# Minibinder mutations against a Xanthomonadaceae regulator of ribonuclease activity B domain-containing protein

Target sequence: MNISSGLLALGFLFATTPGHAASVAERQDASVIEHLKDAGSDLSKPHNIDFFFYFPDQASANAAAIDLRTLGYRIVGIAPTSDESAWHLKALRSMVPELAAMNQSTRELNALAARHGGEYDGWGTSVVD

Starting minibinder: RRRRTYIFYRRRLRPPARLESGDPRVVVVVVDGVVTVTVDDDVDVDDGDDYFRLVRRIVRRLR

Co-folded model of the target and the binder:
């Protein structure tokens, strides 16, 4: 029997492209936007959004950084993780956190990271009032 | 009293549903994997990177 809250969550994703089911990552984008709204953020304004990545080595992170810059992101930093098992990259872009735009970024950044053997980890931003 | 709030999700960060900062000037709330960090305005934080460092420090205490 499927009477869980999951039906309610799927209901707020009705704007997805025809023939495209919302991924877990796309549902997480909606959740972050809802938390921004609940925290009092003005969703009509640009936010300085941080995007987080991990790569297996510095060369992979540097190559990904070049691609990110061509897409309009600014590279905030590239550094080894504290346990030196990976290299994390933080990128920044100013944009209005509209659901379709964030979902598009998530799809593009997942693909970009995978092309360089890495992983797109997620995004965050400060409340803008 | 004014506060600044940073909201994020990170796939690799698996914070527990209840996460305490240990610093009364920093409030951390986790709901459905989304982390909200609220910091009193009298804390000198220059950008979102400082919020992220604070959250990383807090999460380390739970490892």
């Amino acid at each position: 029997m499927n009477i869980s809250s999951g039906l309610l969550a799927l209901g707020f994703l009705f704007a997805t492209t025809p023939g495209h089911a919302a991924s877990v990552a796309e549902r997480q984008d909606a959740s972050v936007i809802e938390h921004l709204k609940d925290a009092g953020s003005d969703l009509s304004k640009p936010h300085n959004i941080d995007f987080f990545f991990y790569f297996p080595d510095q060369a992979s992170a540097n190559a990904a950084a070049i691609d990110l810059r061509t897409l309009g992101y600014r590279i905030v930093g590239i550094a080894p993780t504290s346990d030196e098992s990976a290299w994390h990259l933080k990128a920044l872009r100013s944009m209005v956190p509209e659901l379709a735009a964030m979902n598009q970024s998530t799809r593009e950044l997942n693909a970009l990271a995978a092309r360089h053997g890495g992983e797109y980890d997620g995004w965050g931003t400060s409340v803008v009032d | 009293r004014r506060r600044r709030t940073y909201i994020f999700y990170r796939r690799r960060l698996r914070p527990p549903a209840r996460l305490e900062s240990g610093d009364p000037r920093v409030v951390v709330v986790v709901v459905d994997g989304v982390v909200t960090v609220t910091v009193d305005d009298d804390v000198d934080v220059d950008d979102g990177d400082d919020y992220f460092r604070l959250v990383r420090r807090i999460v380390r205490r739970l490892r």

Every structure, gain, loss and neutral effect described here is computed rather than measured.

## 1. F8D/T36L

Binder Phe8, in the first strand, grazes target Trp123 and Gly124, while Thr36, in the third, brushes target His35. The mutant scores far below the starting design, which remains the working design. No reliable binding arrangement emerges. Replacing an aromatic ring with a charge may disrupt the strand, but the two effects cannot be separated.

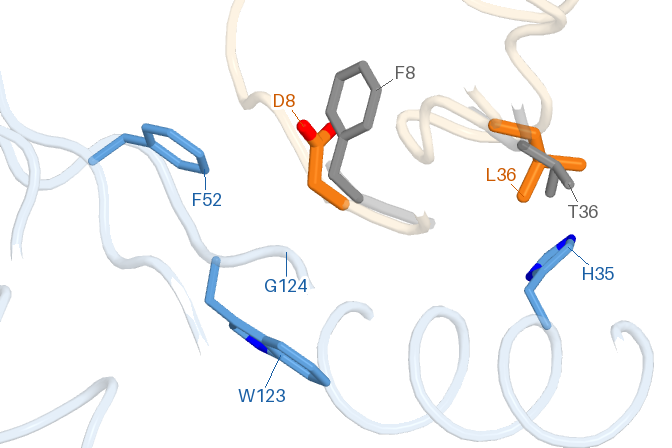
F8D/T36L near target His35, Trp123 and Gly124, with old side chains gray, new ones orange and target residues blue. Dashes in these pictures mark polar contacts in a single prediction; the text counts only contacts that most of the models share.

## 2. Y6N

Tyr6, in the binder's first strand, hydrogen-bonds to target Asp50 and lies across Gly124, Thr125 and Ser126. Asparagine greatly underperforms in silico, leaving the complex unresolved. Although polar, it probably lacks the reach and flat surface to serve both roles.

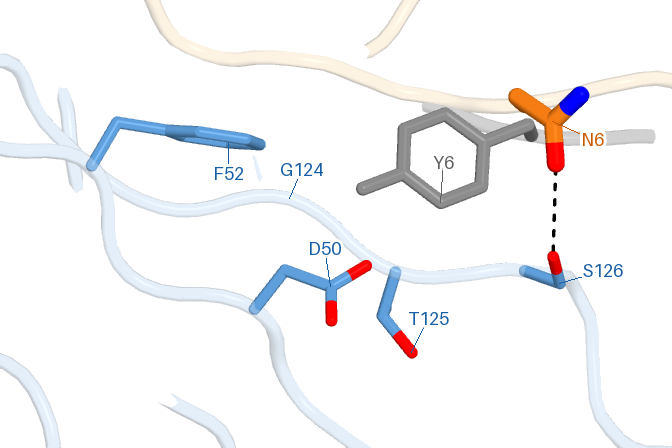
Y6N beside target Asp50 and Gly124 to Ser126.

## 3. I7M/F52L

Binder Ile7 rests against target His35 and Leu36, and its backbone pairs with Thr125. The binder's helical Phe52 meets the target's own Phe52. The mutant ranks about level and is not retained. Met7 preserves the contacts, Leu52 touches target Lys90 instead, and binder Arg11 loses its salt bridge to target Glu119. Both positions appear to tolerate these hydrophobic replacements.

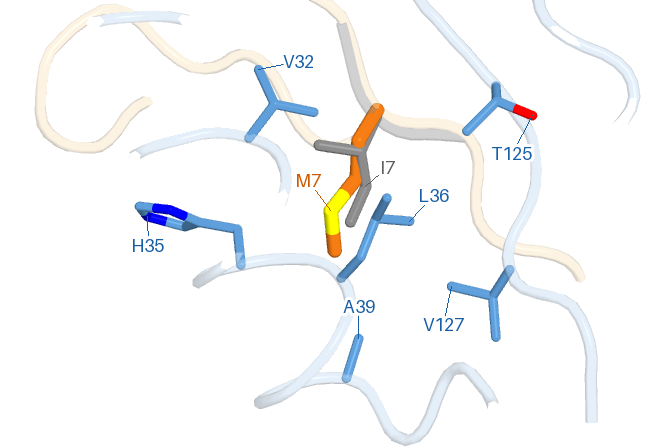
I7M among target His35, Leu36 and Thr125.

## 4. Y51W

Tyr51, in the binder's helix, only skims target Ser126. With tryptophan, the ranking is essentially unchanged, and tyrosine stays. The larger ring makes a marginal contact with target Lys90, suggesting that neither side chain contributes much to the interface.

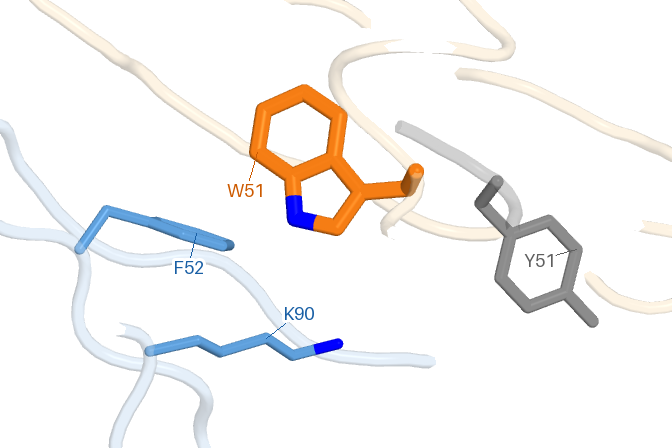
Y51W near target Phe52 and Lys90, with the old binder superimposed on the new pose.

## 5. I7F/R10H

Binder Ile7 contacts target His35 and Leu36. Further along the strand, Arg10 lies against target Phe52, hydrogen-bonds to Tyr54 and forms a salt bridge with Asp121. The pair scores below the working design.

Phe7 additionally reaches target Ala39 and Val127, but His10 keeps only Asp121, through a hydrogen bond. Binder Thr5 loses its packing against target Val127, and the Arg11 salt bridge disappears. Losing arginine's length and charge plausibly outweighs the added hydrophobic contact, though neither mutation is isolated.

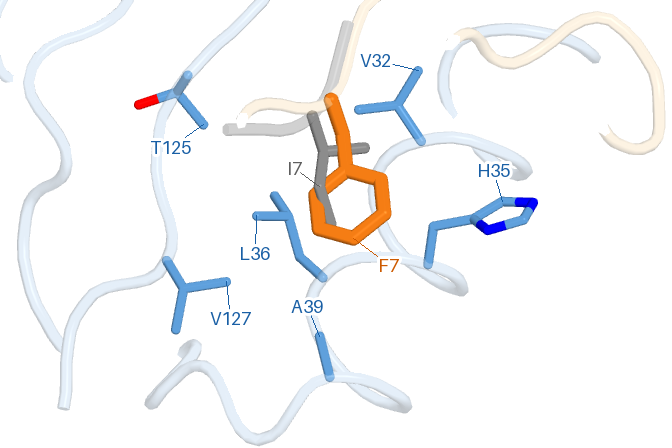
I7F with target His35, Leu36, Ala39 and Val127.

## 6. F8K

Binder Phe8, with its light contact to target Trp123 and Gly124, changes alone here. The mutant ranks far lower and cannot be placed reliably on the target. Such sparse contacts do not explain the result. Since both charged replacements accompany large drops, the ring may support the binder's fold.

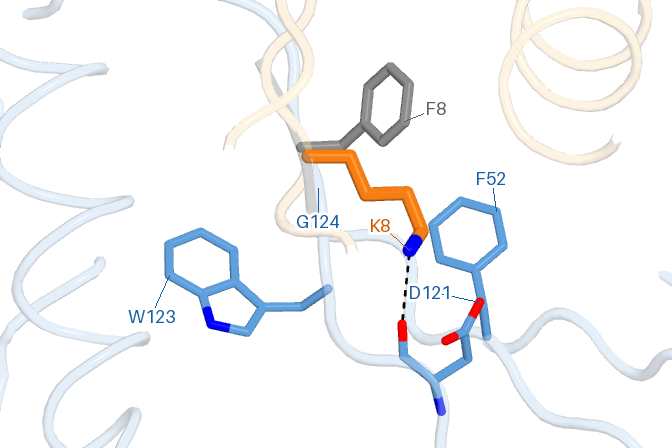
F8K near target Trp123 and Gly124.

## 7. R56K

Arg56, in the binder's helix, has no persistent target partner. Lysine scores on a par with it and is not adopted. It also makes no lasting contact, as might be expected of a charge-preserving exchange outside the interface.

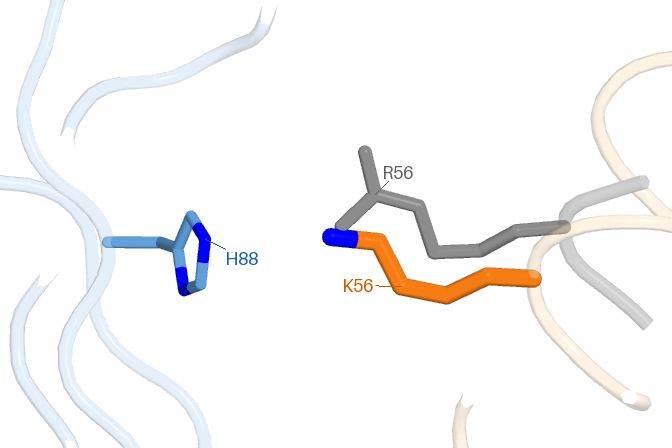
R56K with target His88.

## 8. T36V/V59L

Binder Thr36 brushes target His35, while helical Val59 lies off the interface. This mutant outperforms the starting design in silico and becomes the working design.

Val36 now sits firmly against target His35, and Leu59 remains uninvolved. Binder Asp47 gains a salt bridge to target Lys90, while the two Phe52 rings lose contact. Exchanging threonine's hydroxyl for a methyl group may suit the face of His35, although leucine could also help by stabilizing the helix.

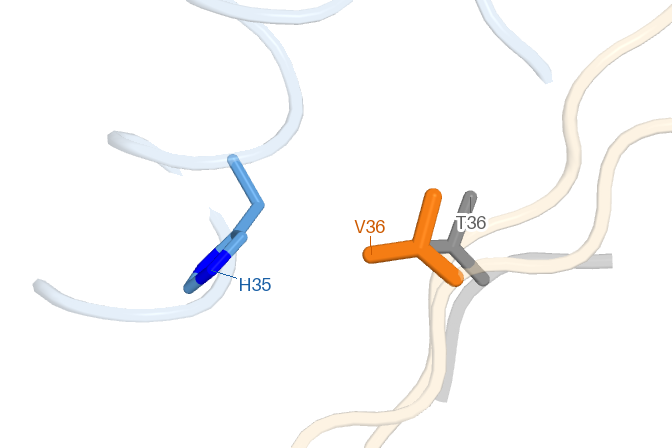
T36V beside target His35.

## 9. L62R

Leu62, near the end of the binder's helix, makes no sustained target contact. Arginine ranks higher and is carried forward. It finds no partner either, so contacts do not account for the gain. A charged side chain may simply suit this position better.

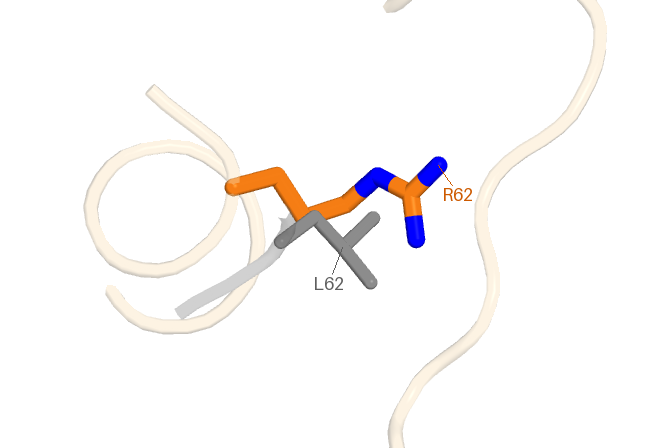
L62R, with no target residue close enough to draw.

## 10. Y6R/R12K

Binder Tyr6 covers target Gly124 to Ser126, hydrogen-bonding to Asp50 and the Gly124 backbone. Loop residue Arg12 contacts target Tyr54 and Asp121 and pairs electrostatically with Glu119. The mutant scores far below the working design, with no dependable model of the complex. As with Y6N, loss of the tyrosine ring is a likely cause. The lysine's share is unknown.

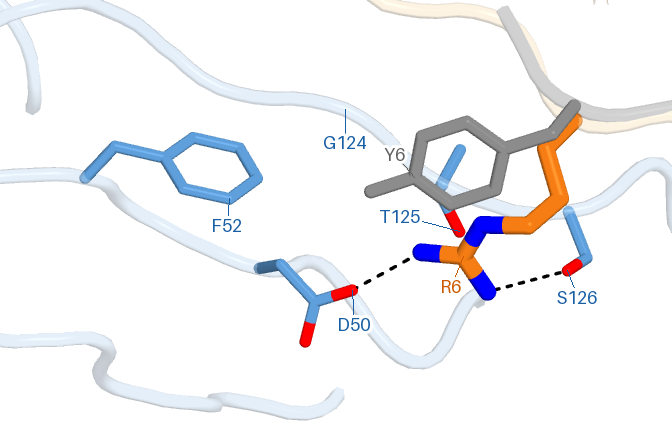
Y6R beside target Asp50 and Gly124 to Ser126.

## 11. R10P

Binder Arg10 links target Phe52, Tyr54 and Asp121. Proline underperforms by a wide margin in silico. It merely grazes Asp121, and neighboring binder Arg11 loses a backbone hydrogen bond to that residue. Binder Val34 and Val36 also lose packing, despite new contacts from Tyr9 and Arg11. Proline removes the charge and probably distorts the strand's end.

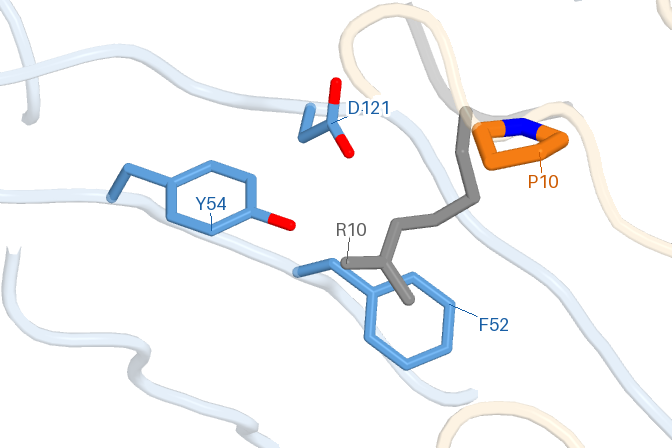
R10P facing target Phe52, Tyr54 and Asp121.

## 12. V34S/V36N

In the binder's third strand, Val34 nestles against target Ser31, Val32 and His35, and Val36 also meets His35. The mutant ranks much lower, and its position on the target is uncertain. Together, the polar replacements probably remove a hydrophobic patch facing the target helix and weaken the strand.

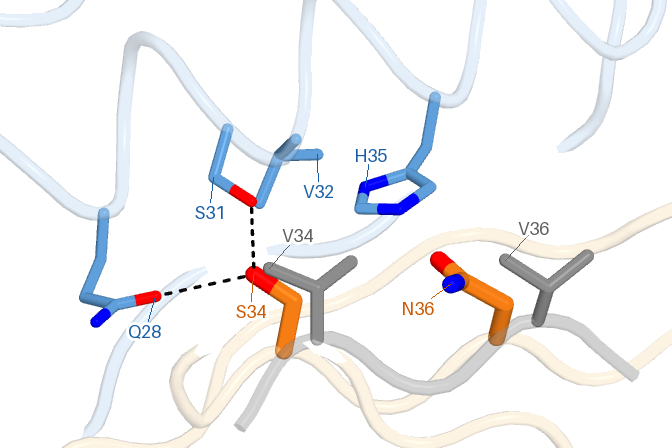
V34S/V36N near target Ser31, Val32 and His35.

## 13. R10W/R11P

Binder Arg10 engages target Phe52, Tyr54 and Asp121. Arg11, in the adjoining loop, forms a salt bridge with target Glu119 and hydrogen-bonds to Asp121 and the Tyr120 backbone. Replacing both scores far below the working design.

Trp10 has no stable partner, Pro11 scarcely reaches Asp121, and binder Arg12 releases target Tyr54 and Asp121, although the Phe52 rings meet again. This acidic patch appears to need positive charge and backbone hydrogen-bond donors.

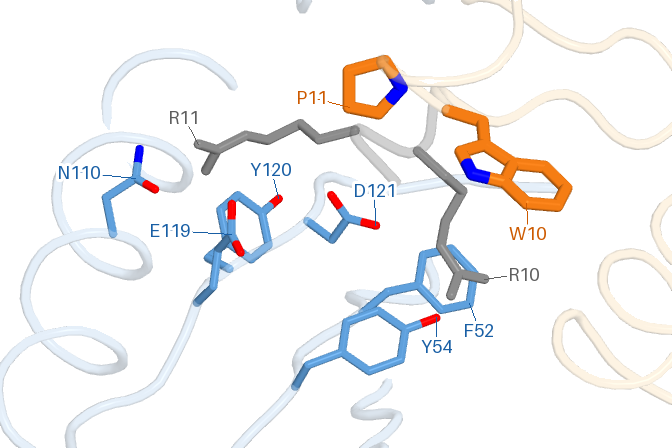
R10W/R11P near target Tyr54, Glu119, Tyr120 and Asp121.

## 14. V27R/F52Y

Val27, in the binder's second strand, is off the interface, and binder Phe52 now just skims target Tyr54. The mutant ranks higher and takes over as the working design. Arg27 gains no partner and Tyr52 keeps the same faint contact, so the interface offers no explanation, and neither mutation can be credited alone.

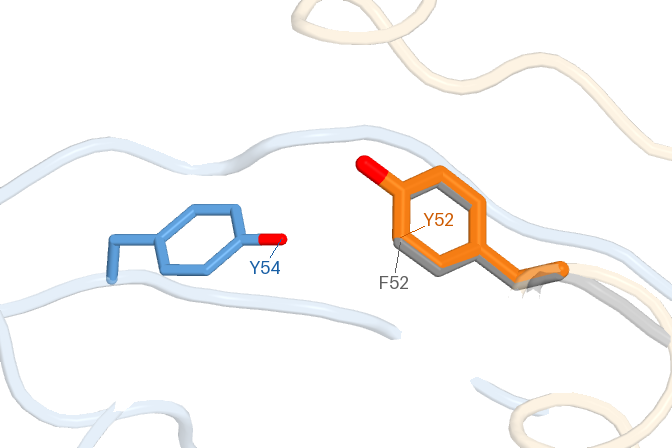
F52Y near target Tyr54.

## 15. G33P/Y52D

Binder Gly33, in a loop, lightly contacts target Gln28, as binder Tyr52 does target Tyr54. In silico, the mutant underperforms heavily.

Pro33 presses against Gln28, Asp52 meets target Phe52, and binder Arg56 gains a hydrogen bond to Tyr54. However, binder Asp32 loses its backbone hydrogen bond to Gln28, and the Asp47 salt bridge to target Lys90 breaks. Proline may strain the turn, or aspartate may suit the helix and its aromatic neighbor poorly.

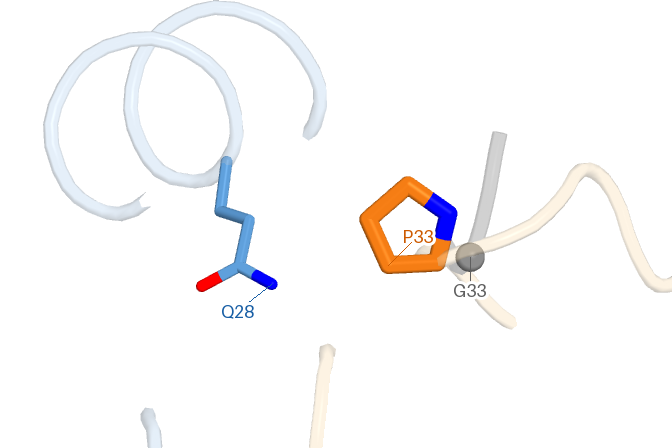
G33P beside target Gln28.

## 16. I7L/Y9D

Binder Ile7 contacts target His35 and Leu36, while Tyr9 leans on target Gln28 and pairs its backbone with Trp123. The mutant scores below the working design.

Leu7 preserves its contacts, whereas Asp9 keeps only the backbone pairing. Binder Val36 leaves target His35, which gains a hydrogen bond from binder Asp32. With methionine tolerated at position 7, losing the Tyr9 ring seems the likelier cause, though this is untested alone.

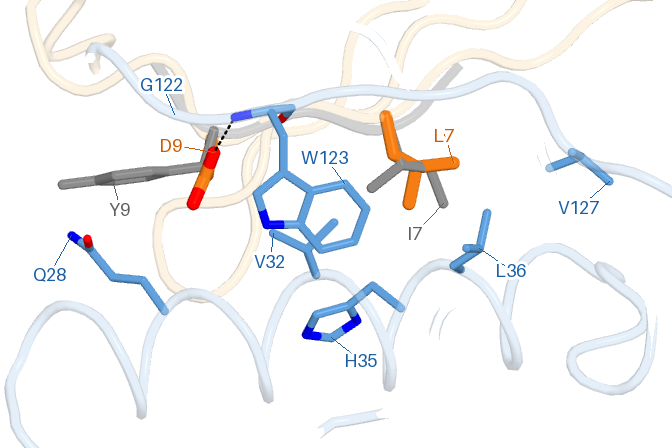
I7L/Y9D among target Gln28, His35, Leu36 and Trp123.

## What the target wants from a binder

The best design is mutant 14, carrying V27R/T36V/F52Y/V59L/L62R. It ranks far higher than the start, and its interface is predicted with confidence.

Final sequence: RRRRTYIFYRRRLRPPARLESGDPRVRVVVVDGVVVVTVDDDVDVDDGDDYYRLVRRILRRRR

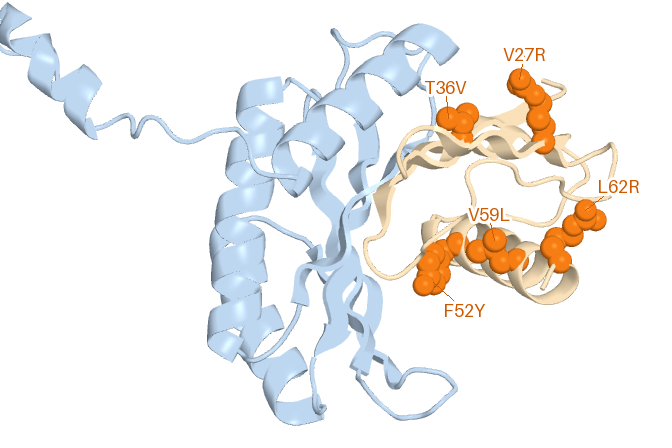
The final complex, with the target pale blue, the binder pale orange and side chains differing from the start as orange spheres.

The predictions favor a binder strand whose residues 5, 7 and 9 pair through their backbones with target Val127, Thr125 and Trp123. Along it, they favor tyrosine at 6 to reach target Asp50, a medium-sized hydrophobic residue at 7, phenylalanine at 8 and probably an aromatic ring at 9. Binder arginines 10 to 12 complement target Glu119 and Asp121, with the clearest evidence at position 10. Valines 31, 34 and 36 cover the target helix around His35, while binder Asp47 pairs with target Lys90.

The models disfavor charge at binder position 8, loss of Tyr6, proline in the arginine run, and polar residues at 34 and 36 together. With these features intact, the predicted gains come largely from mutations at the edge of the interface or outside it.